# Editing a nanobody against a SnoaL-like protein

The target is a SnoaL-like domain-containing protein from Actinomycetes.

Target sequence: MDERGARAIVEEMLRRQQAGDDTFLDELVAVDMVNHAAGPQGRSGLAWILRTIDHDLGPVTLGQHHLIGNGDTVAQHLTLHGTHRESTMPLLADVPPSGRPTSWTFIHIWRVADEIIVEHWACRDDMGLLEQVRG

Starting nanobody, numbered sequentially: QVQLVETGGGLVQAGGSLRLSCAASGNISRIKSMGWFRQAPGKQRELVAAIATVGITFYADSVKGRFTISRDNTKGSVYLQMNSLKPEDTAVYYCAAATDAYLTPDTDYWGRGTQVTVSS

Backbone model:
Amino acid sequence: MDERGARAIVEEMLRRQQAGDDTFLDELVAVDMVNHAAGPQGRSGLAWILRTIDHDLGPVTLGQHHLIGNGDTVAQHLTLHGTHRESTMPLLADVPPSGRPTSWTFIHIWRVADEIIVEHWACRDDMGLLEQVRG
Amino acid sequence: QVQLVETGGGLVQAGGSLRLSCAASGNISRIKSMGWFRQAPGKQRELVAAIATVGITFYADSVKGRFTISRDNTKGSVYLQMNSLKPEDTAVYYCAAATDAYLTPDTDYWGRGTQVTVSS
């Protein structure tokens, strides 16, 4: 997969996410996607993470800052905006729901093979999120 | 400390149904999710279904549409209704609980397990 093809897949995933179209999971993510970041594995694991984030911080909006490709690998720099309504994800489990607006910035790294996302890494500004909700 | 006790396992014909129950006791106030793993002989333990205290559910692909997880928040009990059972569902089923939304194989609290055997 060349850089243009890999970037196009990640851009399409983002467009579907922003539109509330969860078909991206079945169509763009491998059943056995390897997740190197915190959380469960596979397509089902990614779906579970996204639903949990939406429940704790939703409704969410995504603002992409950079999308940088190299071969089959894409770095995606984005901020998730939301409201701290619940506290079930591991990072927030000991923090009472605050009701505060949140901005949570990530760099995801995605690997794409045959137009399908097969691997995921992430760096997350977890301390920034915690500072916003702990007051 | 949290204690988990499973009931409801047994022998059933293919196409049949079973309902598993898991009772949680002890200091359950920190539990954010509960659910079921299963392990067949020679296989790794796999997550079957999970339910968070806030109602979010998860199902493994192999059981979607056939199994339903539910909970009774007032009793700390979790149930797994297993319909249309197949021989490949034969396993020891373990109740598990976690202090966050995700059940994983390294989760802290486990029941002793209950055998489910589906004959052809």
């Amino acid at each position: 997969m060349d850089e243009r093809g890999a970037r196009a897949i990640v851009e399409e995933m983002l467009r579907r996410q922003q539109a509330g179209d969860d078909t991206f999971l079945d169509e763009l993510v491998a059943v056995d996607m390897v997740n190197h970041a915190a959380g469960p594995q596979g397509r089902s694991g990614l779906a579970w993470i996204l639903r949990t984030i939406d429940h704790d911080l939703g409704p969410v909006t995504l603002g992409q800052h950079h999308l940088i490709g190299n071969g089959d690998t894409v770095a995606q720099h984005l901020t998730l905006h939301g409201t701290h309504r619940e506290s079930t994800m591991p990072l927030l489990a000991d923090v009472p729901p605050s009701g505060r607006p949140t901005s949570w910035t990530f760099i995801h790294i995605w690997r794409v093979a045959d137009e399908i996302i097969v691997e995921h890494w992430a760096c997350r500004d977890d301390m920034g999120l915690l500072e916003q909700v702990r007051g | 400390q949290v204690q988990l006790v499973e009931t409801g396992g047994g022998l059933v014909q293919a196409g049949g149904s079973l309902r598993l129950s898991c009772a949680a006791s002890g200091n359950i106030s920190r539990i954010k999710s509960m659910g079921w793993f299963r392990q067949a002989p020679g296989k790794q333990r796999e997550l079957v279904a999970a339910i968070a205290t806030v109602g979010i559910t998860f199902y493994a692909d192999s059981v979607k549409g056939r199994f339903t997880i539910s909970r009774d928040n007032t009793k700390g009990s979790v149930y797994l209704q297993m319909n249309s059972l197949k021989p490949e569902d034969t396993a020891v089923y373990y109740c598990a609980a976690a202090t966050d939304a995700y059940l994983t194989p390294d989760t802290d609290y486990w029941g002793r397990g209950t055998q489910v055997t589906v004959s052809s």

All structures and binding changes described here are computed, and none has been checked by experiment.

## CDR3 beside the target's Pro90

The first design makes the edit D100H in the binder's CDR3, where Asp100 packs against the target's Pro90. Predicted affinity increases, and this becomes the template, the best design so far and the base for further edits. His100 keeps the contact, while the binder's Tyr102 loses one with the target's Gly39. A largely uncharged ring may suit the nonpolar proline better than a carboxylate does.

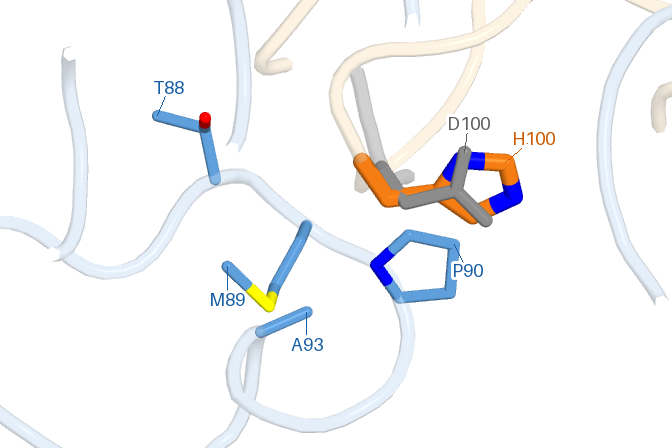
D100H near the target's Thr88, Met89, Pro90 and Ala93, with the old side chain gray, the new one orange and target residues blue. The close-ups each come from a single predicted structure, whose polar contacts are dashed; the text goes by what most predictions agree on, which may be fewer bonds.

H100Y swaps that histidine on Pro90 for tyrosine. The design is predicted to bind more weakly, so His100 stays. Tyr100 still meets Pro90, and the binder's Thr104 now reaches the target's Gly39. The contacts do not explain the loss, though the larger ring may fit less well.

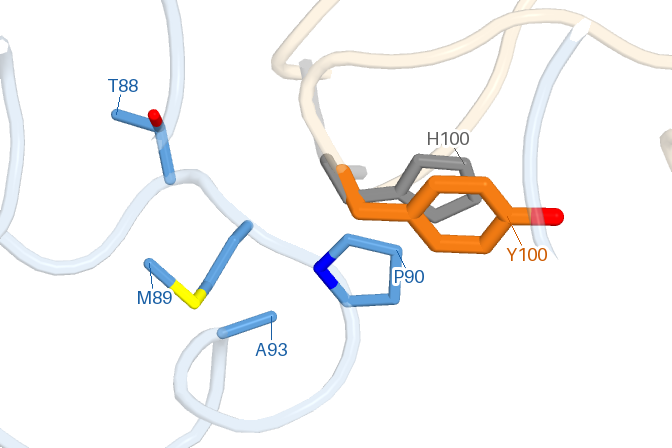
H100Y beside the target's Thr88, Met89, Pro90 and Ala93.

## CDR2 and CDR3 around the target's Trp48 helix

V54N and I56Q alter two CDR2 residues: Val54 lies against the target's His55 and Thr88, and Ile56 against its Arg51 and His55. Predicted affinity decreases sharply. Asn54 forms a hydrogen bond to Thr88 and Gln56 to the Arg51 backbone, but position 56 leaves His55, and the binder's Leu47 leaves the target's Trp48. The new bonds probably fail to repay the lost nonpolar packing.

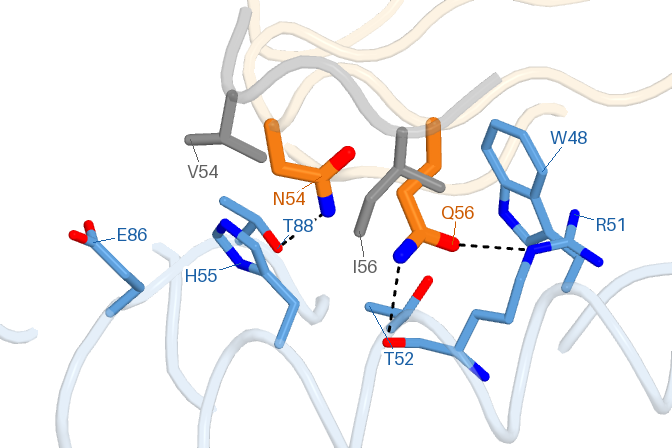
V54N and I56Q with the target's Trp48, Arg51, Thr52, His55, Glu86 and Thr88.

In CDR3, L103Y replaces a leucine that only grazes the target's Trp48. The edit is predicted to be strongly deleterious. The variant cannot be placed reliably on the target, so a lack of room for tyrosine is only a guess.

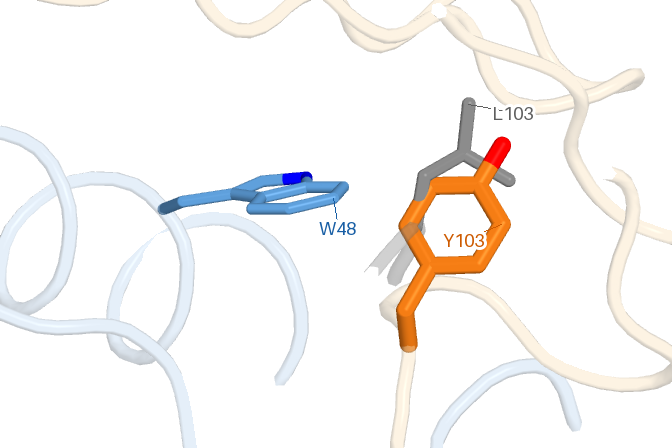
L103Y next to the target's Trp48.

The next design pairs T57R with F58L in CDR2. Thr57 hydrogen-bonds through its backbone to the target's Arg51, and Phe58 rests on its Ser44 and Trp48. Together the edits are predicted to weaken binding. Leu58 keeps both partners and adds Pro40, but Arg57 merely brushes Trp48 and the backbone bond is gone. Other binder residues gain contacts with Trp48, while Leu47 loses its own and Asp61 loses a hydrogen bond to Ser44. Either edit could cause this rearrangement.

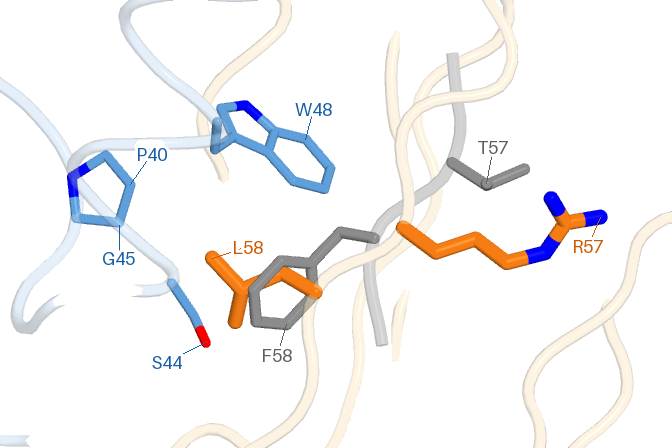
T57R and F58L among the target's Pro40, Ser44, Gly45 and Trp48.

Y102E changes the CDR3 tyrosine that nestles among the target's Pro40, Trp48, Ile49, Thr52 and Pro90. This design is predicted to bind far more weakly, and its binding mode is uncertain. Putting a charge among mostly nonpolar neighbors is probably costly, as is losing the ring.

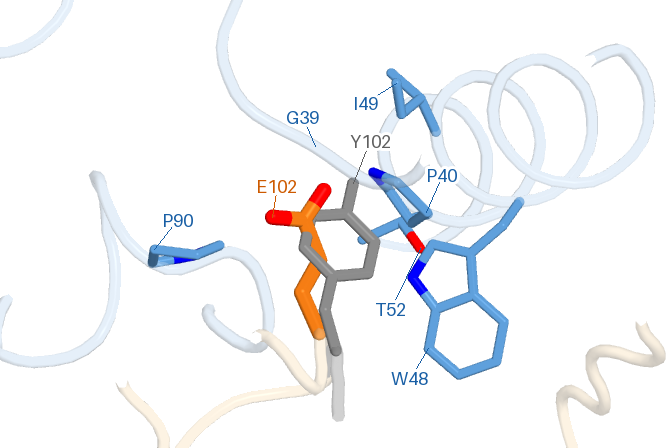
Y102E with the target's Gly39, Pro40, Trp48, Ile49, Thr52 and Pro90.

Y102I edits the same tyrosine, alongside K32W in CDR1, where Lys32 hydrogen-bonds to the backbone of the target's Ser87. Predicted affinity decreases steeply, again with no dependable model of the complex. Isoleucine may fill the pocket less well than a ring, but losing the lysine could also be responsible.

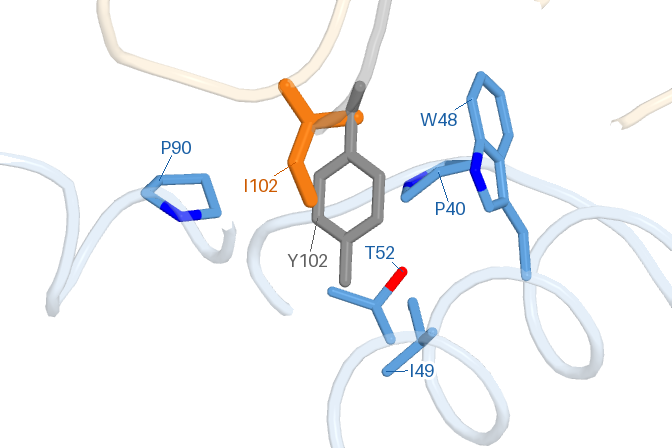
Y102I, laid onto the template's pose, with the target's Pro40, Trp48, Ile49, Thr52 and Pro90.

I56T shortens the CDR2 isoleucine that covers the target's Arg51 and His55. The edit is predicted to be deleterious. Thr56 loses His55 and hardly reaches Arg51. Together with the glutamine design, this suggests that the position needs nonpolar bulk.

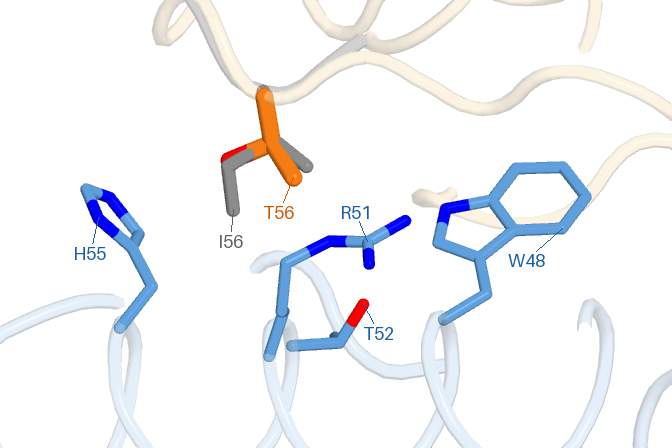
I56T near the target's Trp48, Arg51, Thr52 and His55.

F58Y and Y102F add a hydroxyl to the binder's ring on Ser44 and Trp48, and remove one from its ring between Trp48 and Pro90. The pair is predicted to strengthen binding, and both edits enter the template. Each ring keeps the same target partners. Phenylalanine may better suit the nonpolar pocket, and tyrosine the more polar surroundings of Ser44, but their contributions cannot be separated.

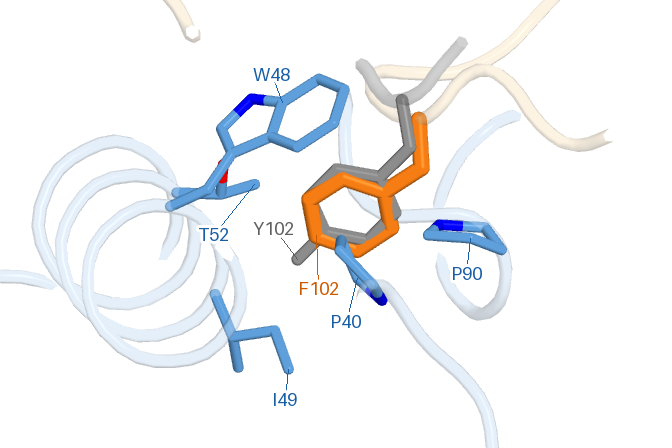
Y102F among the target's Pro40, Trp48, Ile49, Thr52 and Pro90.

## Loop positions in and around the contact surface

A52S changes a CDR2 alanine that has no lasting contact with the target. The design is predicted to bind more tightly and becomes the template. Ser52 makes no steady contact either, but the binder's Val54 now also meets the target's Glu86. The serine may act indirectly, by adjusting the loop's shape.

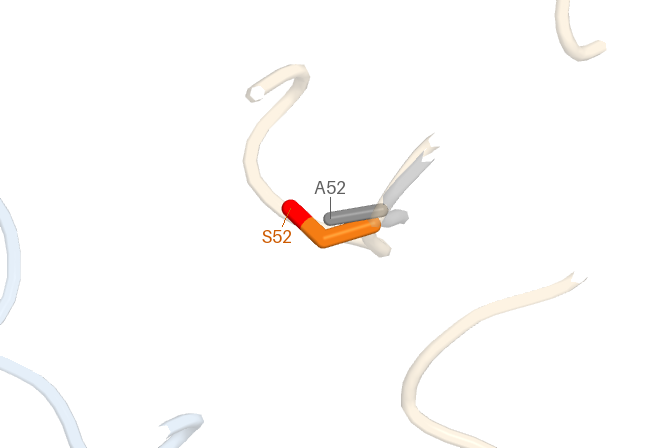
A52S, with no target residue close enough to be drawn.

D106G and T107S replace two CDR3 residues, neither consistently touching the target. Predicted affinity decreases. The new residues also stay clear, so contacts offer no explanation; glycine might make the loop too flexible.

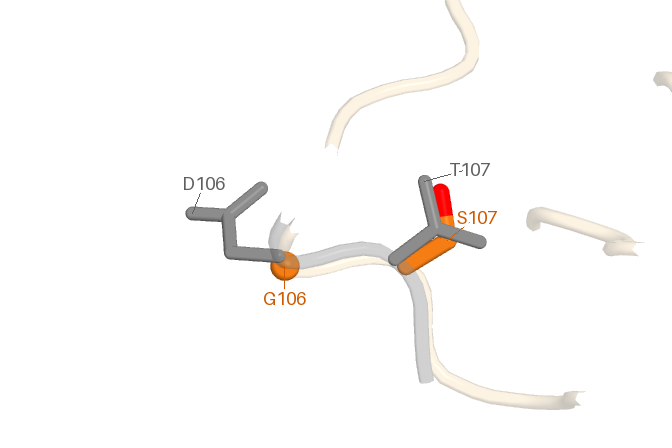
D106G and T107S, with no target residue near enough to show.

A50S adds a hydroxyl to the CDR2 alanine that sits against the target's Trp48. It is predicted to weaken binding greatly. Ser50 still touches Trp48, so the likely cost is a polar group pressed against the indole without a good hydrogen-bond partner. The same substitution can thus have opposite effects two positions apart.

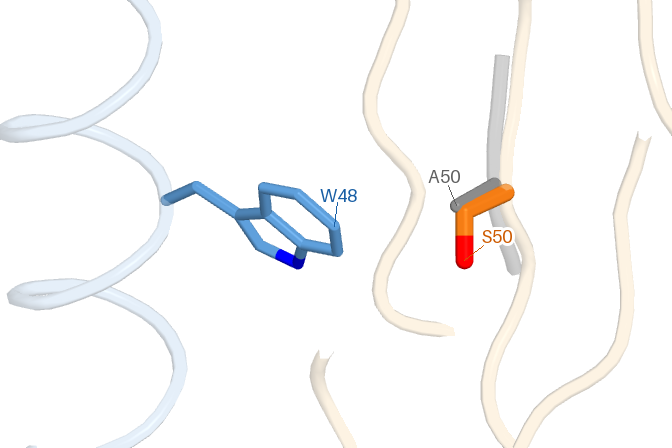
A50S against the target's Trp48.

R30M and A101G edit CDR1 and CDR3. Arg30 forms a salt bridge with the target's Asp94, while Ala101 contacts its Thr88 and shares a backbone-to-backbone hydrogen bond with it. The design is predicted to bind much more weakly, and no reliable arrangement emerges. Methionine cannot form the salt bridge, and glycine removes a methyl group and may loosen the backbone. Either or both could matter.

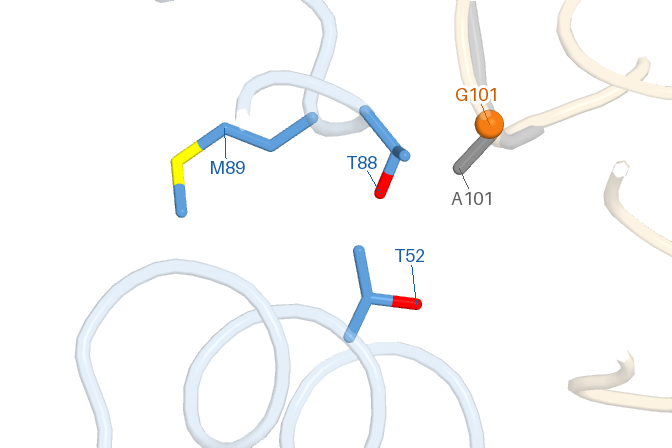
A101G near the target's Thr52, Thr88 and Met89.

P105E comes with T107S, both at CDR3 positions lacking stable target contacts. The combination is predicted to be neutral, and the template is kept. Neither new residue engages the target. The tolerance of Ser107 here hints that D106G drove the earlier loss, although it is never tested alone.

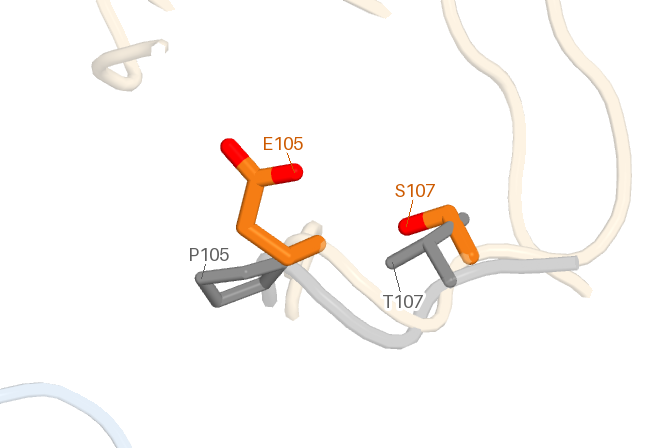
P105E and T107S, with no target residue close enough to appear.

T53S trims a CDR2 threonine that just skims the target's Thr88, and is paired with P105E at the noncontacting CDR3 proline. Predicted affinity is essentially unchanged, so neither edit is adopted. Ser53 keeps the faint contact and Glu105 stays clear, which suggests that these side chains contribute little.

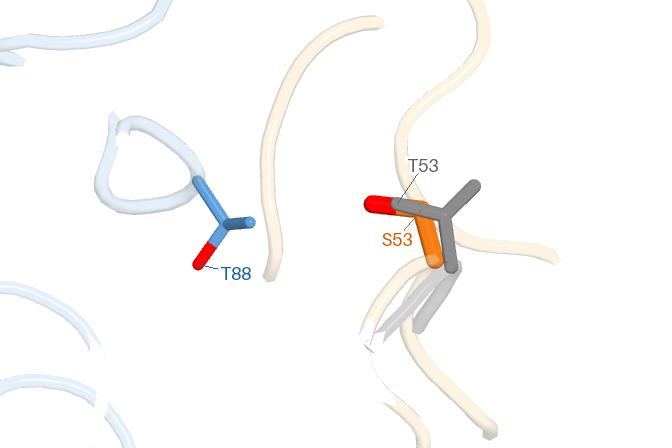
T53S beside the target's Thr88.

## The interface as a whole

The best design carries A52S, F58Y, D100H and Y102F. It is predicted to bind far more tightly than the starting nanobody, with a confidently modelled interface.

Final sequence: QVQLVETGGGLVQAGGSLRLSCAASGNISRIKSMGWFRQAPGKQRELVAAISTVGITYYADSVKGRFTISRDNTKGSVYLQMNSLKPEDTAVYYCAAATHAFLTPDTDYWGRGTQVTVSS

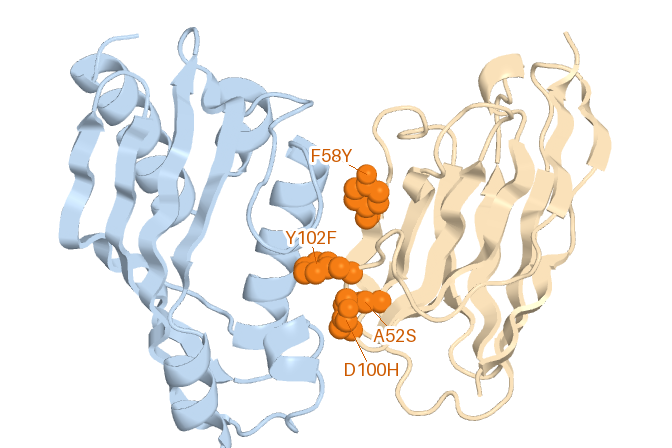
The final complex, with the target pale blue, the binder pale orange and side chains that differ from the start as orange spheres.

The predictions favor a binder that surrounds the target's Trp48 with nonpolar surface: Leu47, a small Ala50, and aromatic rings at 58 and 102, best as the Tyr58 and Phe102 pair. They also favor nonpolar Val54 and Ile56 on the target's His55, histidine at 100 against Pro90, and serine at the noncontacting position 52.

Polar links complete the modelled interface, running from the binder's Arg30 to Asp94, Lys32 to Ser87, Asp61 and Lys64 to Ser44, and the backbones of Thr57 and Ala101 to Arg51 and Thr88. These appear worth preserving, though none is tested in isolation.

The predictions argue against polar replacements at 50 and 56, charge at 102, tyrosine at 100 or 103, and probably glycine at 106. Positions 53, 105 and 107 appear to tolerate the edits tried, without benefit.